Scientist: The target is an acyl carrier protein from Eubacteriales: MERLLLESMADILETEVEKLNLETEFKTEEYDWDSLKGYAILVMLEEEFQVEMPVDDFIEAKKIQDLFNYIHTHTDR

The starting nanobody, numbered sequentially along its chain, is: QVQLVESGGGLVQAGGTLKLSCAASGSISSFNSMAWYRQAPGKQRELVASIFRSGIAPYADSVKGRFTISKDNAENTLYLRMNSLKPEDTAVYYCKATRRTSSGKTYYWGQGTQVTVSS

Co-folded model of the target and the binder:
Amino acid sequence: MERLLLESMADILETEVEKLNLETEFKTEEYDWDSLKGYAILVMLEEEFQVEMPVDDFIEAKKIQDLFNYIHTHTDR
Amino acid sequence: QVQLVESGGGLVQAGGTLKLSCAASGSISSFNSMAWYRQAPGKQRELVASIFRSGIAPYADSVKGRFTISKDNAENTLYLRMNSLKPEDTAVYYCKATRRTSSGKTYYWGQGTQVTVSS
Repeated sequence: MERLLLESMADILETEVEKLNLETEFKTEEYDWDSLKGYAILVMLEEEFQVEMPVDDFIEAKKIQDLFNYIHTHTDR
Repeated sequence: QVQLVESGGGLVQAGGTLKLSCAASGSISSFNSMAWYRQAPGKQRELVASIFRSGIAPYADSVKGRFTISKDNAENTLYLRMNSLKPEDTAVYYCKATRRTSSGKTYYWGQGTQVTVSS
């Protein structure tokens, strides 16, 4: 679960998975953050983890840990 | 060094369809992502669609449901299929590729192809 999330995030953030961890702040200039990366993450959460993260919750997310916590508490849909 | 060359633009009536191609001079499987941008006269260049290495492909709201981005690694070509075209889609369309190396990210841009949608 954590490894799959980190691998999926590395794809979207255009970086190597070895450079990521749960403490990574993914909405920063290091990753050339833009709104399409945000939409890609929401699509990935639904396709790979079967969770639908509300936009309001996503707006507040700052670290990959926040996404992991959401998945872990909503795994059954 | 990679070169990107767009083609497939032209004049089309509203409601029509076009398919743009972006041919790369090297392997596109090594890119972290590819994207289409467009620039209408007097406006800033805007991101239309991206496609990531995994195949995840987000779209700008203005084109969702009408445009489809795809790529063919064997042909080293990025595509944009544009359905239900509107006059406001009139622009020069640019191909972009992003590659991450040990020294940072490198961006590659094509020269653009004109799309004109008449009413």

Colleague: All the structures and binding outcomes here are computer predictions, not measurements.

Scientist: Is binding lost with the nanobody replacements I56V/P58D/R100Y?

Colleague: Yes, predicted binding declines. Positions 56 and 58 lie in CDR2, and 100 in CDR3. Neither this design nor the start docks convincingly, so contacts can't explain the difference. The start remains the working design.

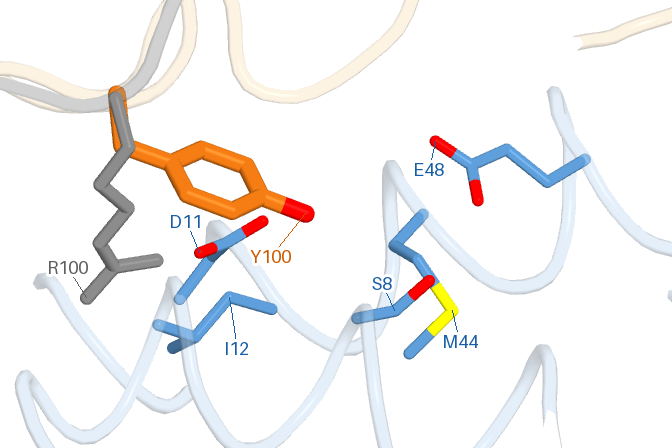
R100Y near target D11, I12 and M44, with the old binder laid onto the new pose, the old side chain gray, the new orange and target residues blue. Throughout, dashed lines are the polar contacts of just the one model drawn; the text counts only contacts that most of the models share.

Scientist: Is F52Y/P58A, in CDR2, likely to strengthen binding?

Colleague: Yes, the prediction improves, and a defined pose emerges. The binder's Y52 rests against target I12, E14 and A40, and its A58 against target L36, Y39 and A40. An aromatic ring and a small methyl group plausibly suit this largely nonpolar helical surface, though their shares can't be separated. This becomes the working design.

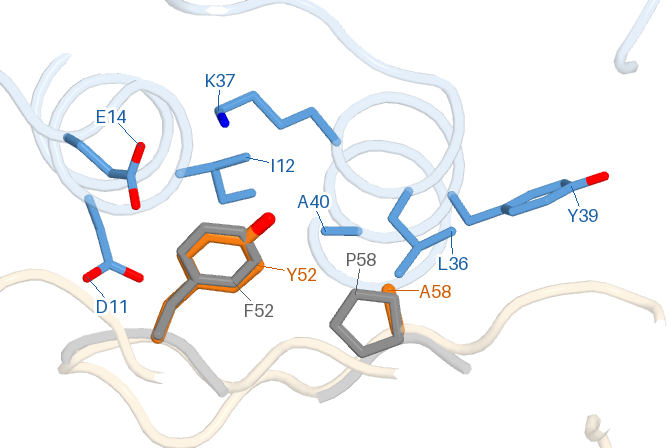
F52Y/P58A beside target I12, E14, L36, Y39 and A40.

Scientist: How does N32S, in CDR1, bind compared with the working design?

Colleague: More tightly, by prediction. The asparagine only leaned on target E14, whereas serine keeps that contact and adds a hydrogen bond. Its short side chain probably places a hydroxyl where the glutamate can use it. N32S is carried forward.

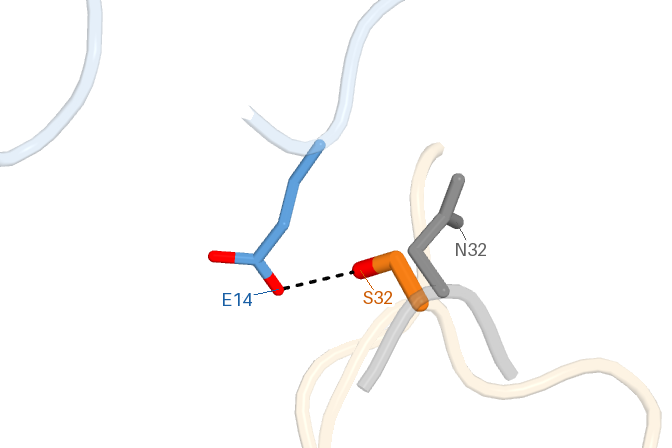
N32S beside target E14.

Scientist: Which binds more tightly, I56M/K105A or the working design?

Colleague: The working design, by a wide predicted margin. The binder's I56 sat against target A40, V43 and M44, while its CDR3 residue K105 formed salt bridges with target E14 and D32. The variant has no reliable pose. Trading a branched side chain for a flexible one could hurt, as could removing the charge.

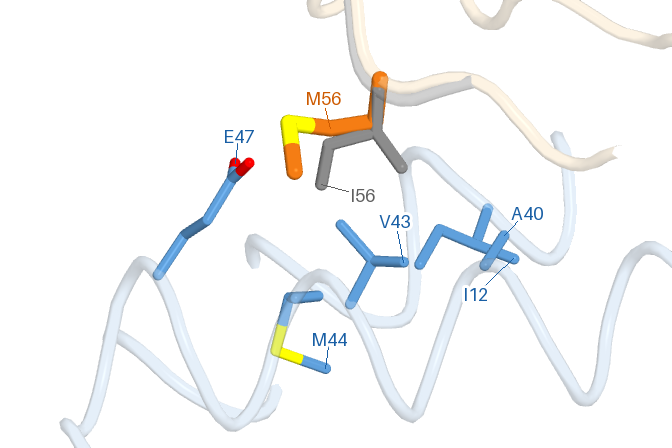
I56M laid onto the earlier pose, near target A40, V43 and M44.

Scientist: What's the binding verdict on S50L/Y52W/T98Y?

Colleague: Unfavorable: much weaker predicted binding, with no settled pose. The binder's S50 in CDR2 only grazed target L36, and its T98 in CDR3 grazed target E14. All three replacements add bulk, so they may crowd the surface around the binder's Y52.

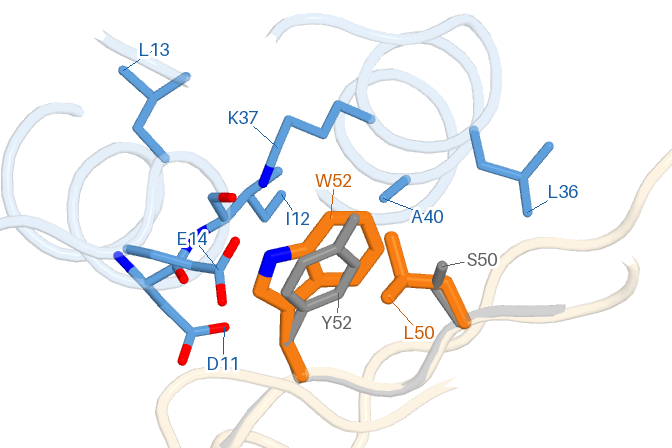
Y52W/S50L laid onto the earlier pose, near target I12, E14 and L36.

Scientist: Is binding lost with Y52V/S54R/I56K, all in CDR2?

Colleague: Yes, predicted binding falls sharply, and docking becomes uncertain. The binder's S54 hydrogen-bonded to target D11 through both backbone and side chain. This design swaps that serine for a long arginine, removes the ring at 52 and puts a charge where isoleucine met a nonpolar patch. Any of these could be responsible.

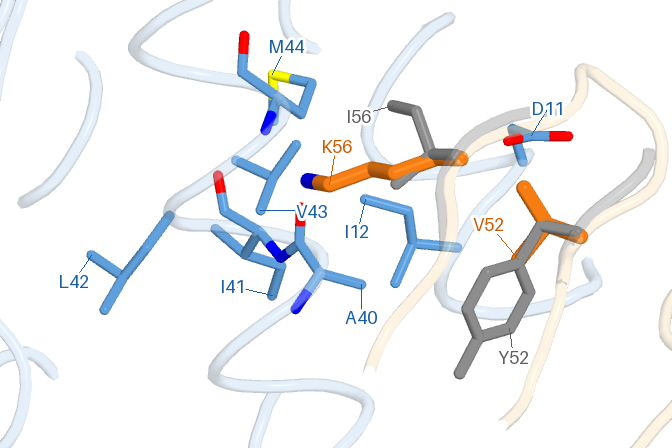
I56K/Y52V laid onto the earlier pose, near target I12, A40, V43 and M44.

Scientist: Is Y52W/K105G likely to strengthen binding?

Colleague: No, it probably weakens it. Tryptophan keeps tyrosine's partners, also reaches target D11, L36 and K37, and hydrogen-bonds to the backbone of target I12. But glycine gives up the lysine's salt bridges, although the binder's R100 now pairs with target D32. The binder's I56 also loses target V43, and its framework D61 loses a hydrogen bond to target Y39. Broader contact at one position needn't improve the whole interface.

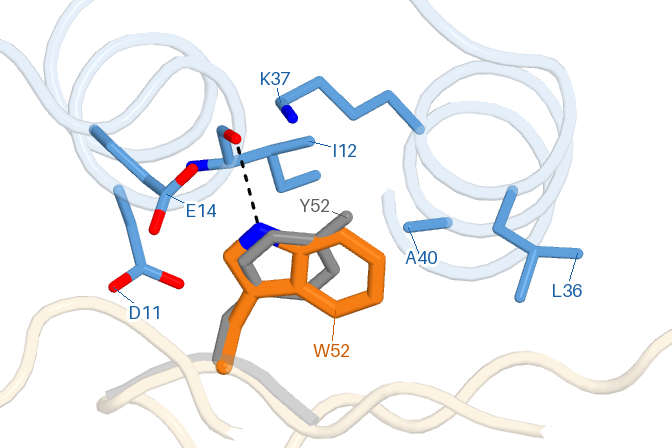
Y52W among target D11, I12, E14, L36, K37 and A40.

Scientist: How does S32Y/Y52R compare with the working design?

Colleague: It is expected to bind far more weakly, and it finds no convincing placement. Both original binder residues touched target E14. Tyrosine may be too large to reproduce serine's hydrogen bond, and arginine is probably a poor substitute for a ring against target I12 and A40.

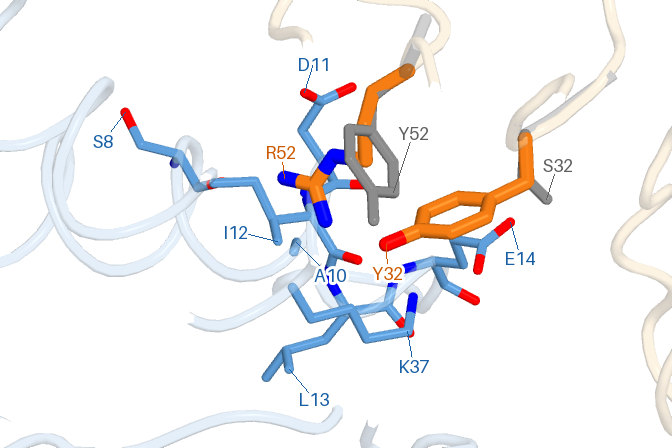
Y52R/S32Y laid onto the earlier pose, near target I12, E14 and K37.

Scientist: Which binds more tightly, R53Y or the working design?

Colleague: The working design is far ahead in the prediction. Either residue at this CDR2 position only brushes target D11, and the binder's R100 even gains contact with target E14, so contacts don't explain the drop. Arginine's positive charge may help at a distance on this acidic target.

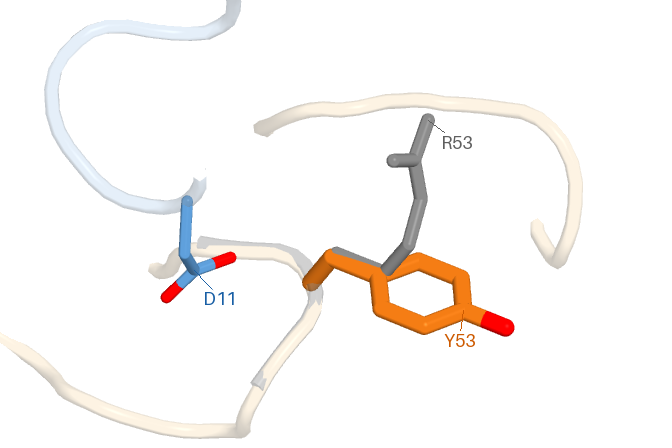
R53Y beside target D11.

Scientist: What's the verdict on S54D/I56L/Y107L?

Colleague: Strongly unfavorable in the model, with no dependable pose. Aspartate brings a negative charge to where serine bonded to target D11, which could repel it. Leucine changes the branching at binder position 56, and at 107, in CDR3, it can't make tyrosine's hydrogen bond to target D32.

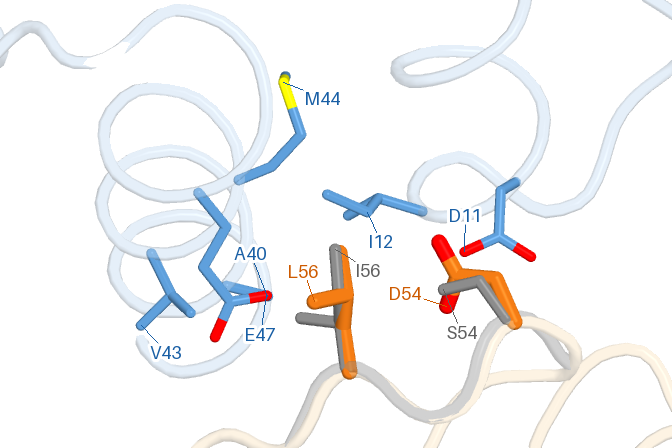
I56L/S54D laid onto the earlier pose, near target D11, A40, V43 and M44.

Scientist: Is binding lost with S33N/S54Q/Y107F?

Colleague: Yes, the computed loss is large, and no clear pose remains. The binder's S33, in CDR1, held target E14 with backbone and side-chain hydrogen bonds. Each replacement removes a hydroxyl that bonded to a target carboxylate: E14, D11 and D32 respectively. The longer amides may not fit the same geometry, and phenylalanine has no donor to offer.

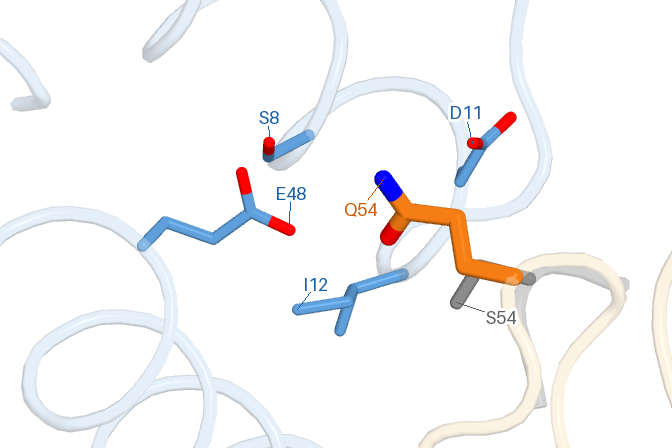
S54Q near target S8, D11 and I12.

Scientist: Is R53H/S54L likely to strengthen binding?

Colleague: No, it probably weakens it greatly. Histidine skims target D11 as arginine did, but is mostly uncharged. Leucine touches D11 and keeps the backbone hydrogen bond, while losing the side-chain one. The binder's S32 and Y52 also lose their packing against target E14, and its D61 its bond to target Y39, which suggests the disturbance spreads.

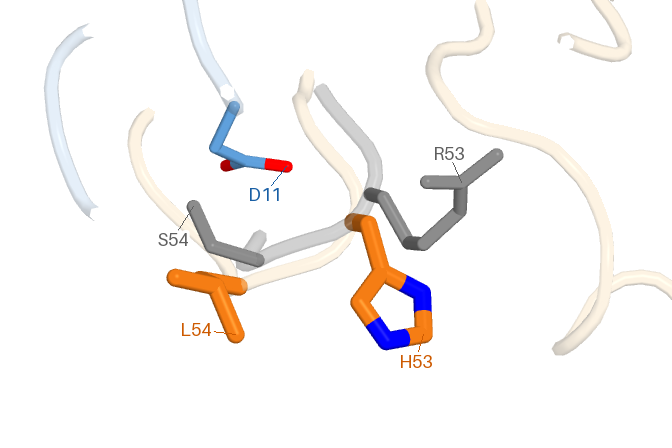
S54L/R53H beside target D11.

Scientist: How does R100L/T106P/Y107K, in CDR3, compare with the working design?

Colleague: It is predicted to bind more tightly. Arginine hydrogen-bonded to the backbone of target E14 but sat near the like charge of target K19. Leucine avoids that repulsion and lies against target E14 and T15. Lysine at 107 turns a hydrogen bond with target D32 into a salt bridge. Neither residue at 106 makes lasting contact, though proline might stiffen the loop. All three enter the working design, with the credit undivided.

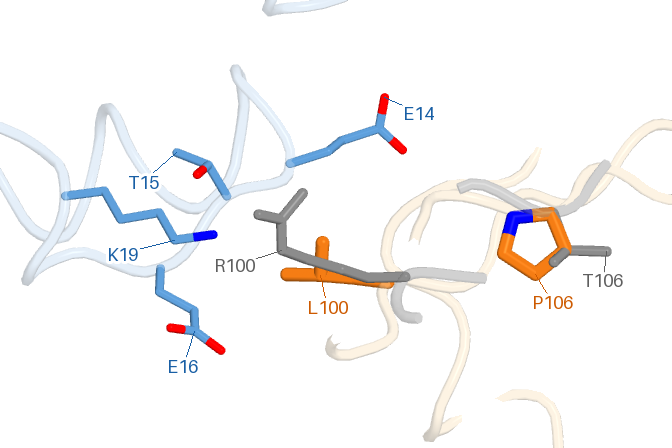
R100L/T106P near target E14, T15, E16 and K19.

Scientist: Which binds more tightly, Y52F/T98S/P106T or this working design?

Colleague: The working design, with a large computed advantage. Phenylalanine keeps target I12 and A40 but trades E14 for K37. Binder position 98 still just grazes target E14, and 106 stays out of contact. The binder's K105 gains a salt bridge to target E14 but approaches the positive target K37. Tyrosine's hydroxyl or proline's rigidity may matter, but these modest shifts don't fully explain the loss.

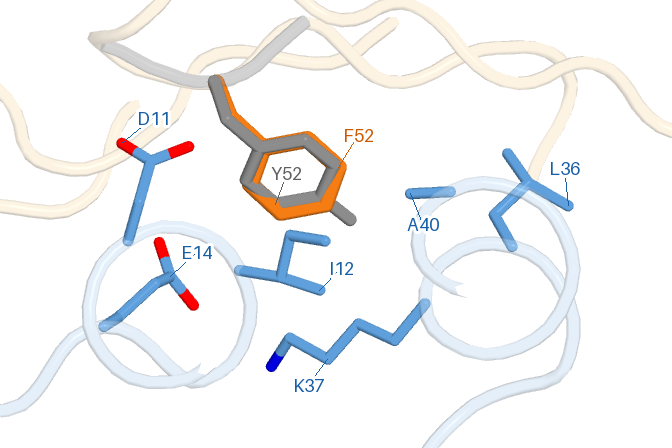
Y52F among target I12, E14, K37 and A40.

Scientist: What's the verdict on S32N/I56L/T98L?

Colleague: Unfavorable: predicted binding is much weaker, and the pose becomes unreliable. Binder position 32 returns to the asparagine that earlier lacked serine's hydrogen bond to target E14. Leucine may also fit target A40, V43 and M44 less well than isoleucine, and it adds bulk at binder position 98.

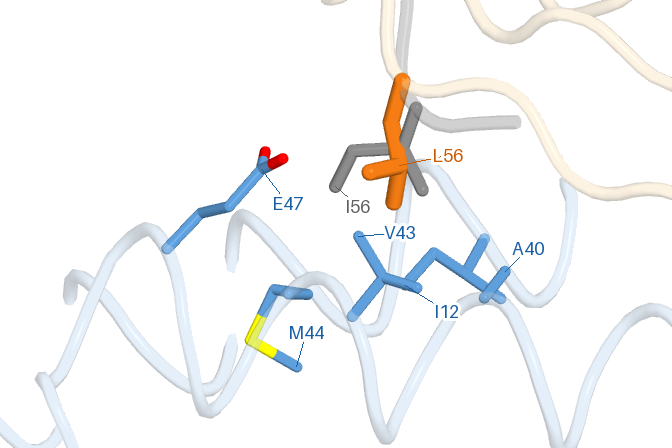
I56L near target A40, V43 and M44.

Scientist: Is binding lost with S32F/A57G/Y59E?

Colleague: Yes, it drops steeply in the prediction, leaving no trustworthy pose. Phenylalanine can't supply serine's hydrogen bond to target E14. In CDR2, the binder's A57 lightly touched target V43, and its Y59 target L36 and Y39. Glycine could loosen that loop, and glutamate adds negative charge near an already acidic protein.

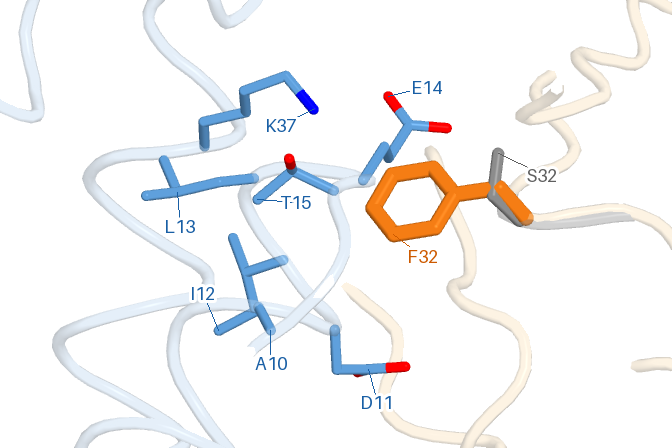
S32F laid onto the earlier pose, near target I12, E14 and T15.

Scientist: Is S54N/A58L/K105W likely to strengthen binding?

Colleague: No, it probably weakens it a great deal, and the nanobody docks differently. Asparagine leaves target D11 for L36, and leucine moves from alanine's patch to target D11, I12 and M44. Tryptophan lies on target L42, V43, E46 and E52, whereas lysine bonded to target D32 and the E14 backbone. The new packing apparently can't make up for the original anchors.

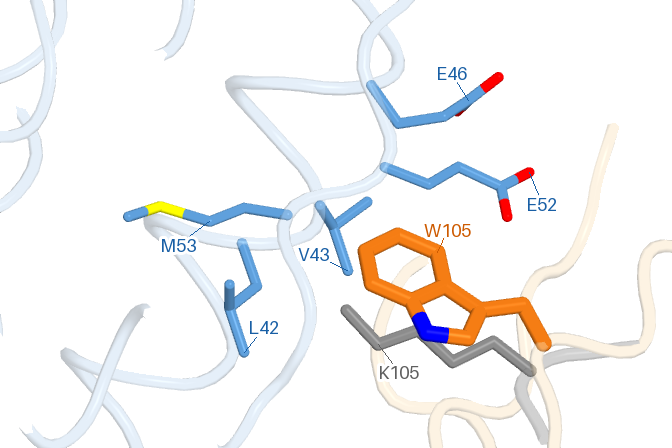
K105W near target L42, V43, E46 and E52, with the old binder laid onto the new pose.

Scientist: How does L100K compare with the working design?

Colleague: Its modelled binding is weaker. Lysine keeps contact with target T15, hydrogen-bonds to its backbone and forms a salt bridge with target E16, but loses leucine's packing on target E14. Exposed salt bridges often gain little over contact with water, so nonpolar packing may be worth more here. Leucine stays.

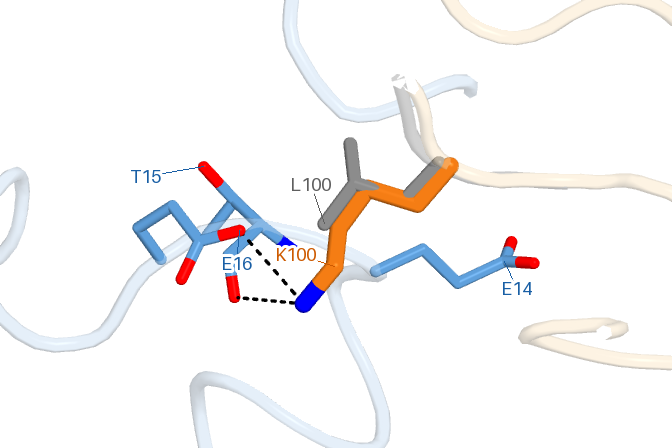
L100K beside target E14, T15 and E16.

Scientist: Which design is best overall?

Colleague: The one carrying N32S/F52Y/P58A/R100L/T106P/Y107K. It is predicted to bind far better than the start, with moderate confidence in its interface.

Its sequence is: QVQLVESGGGLVQAGGTLKLSCAASGSISSFSSMAWYRQAPGKQRELVASIYRSGIAAYADSVKGRFTISKDNAENTLYLRMNSLKPEDTAVYYCKATRLTSSGKPKYWGQGTQVTVSS

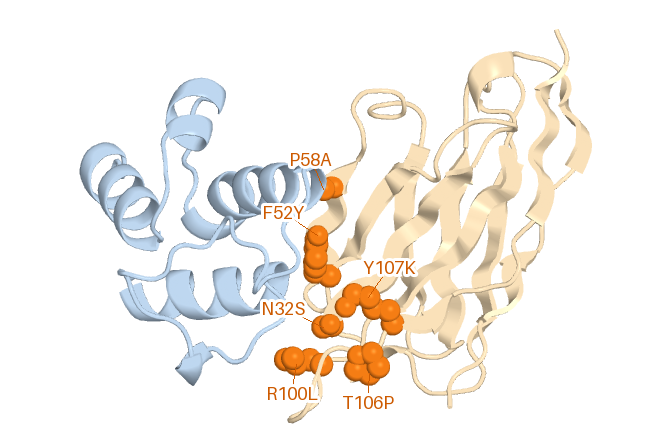
The final complex, with the target pale blue, the binder pale orange and side chains that differ from the start as orange spheres.

Scientist: What does this target want from a binder?

Colleague: The predictions favor close packing on its helices, bordered by partners for its acidic residues. The binder's Y52, I56 and A58 provide an aromatic ring, a branched chain and a small side chain against target I12, L36, Y39, A40, V43 and M44. Framework L47 and D61 extend the contact at target L36 and Y39.

Around that patch, they favor small hydroxyls at binder positions 32 and 33 for target E14, and at 54 for target D11, with arginine kept at 53. In CDR3, they favor leucine at 100 against target E14 and T15, and lysines at 105 and 107 facing target D32.

They disfavor enlarging those serines, disturbing binder I56 or stripping the charge from binder K105, though this evidence comes mostly from combined replacements. Single replacements argue against asparagine at 32, tyrosine at 53 and lysine at 100, so even on this acidic target, positive charge is favored only in particular places.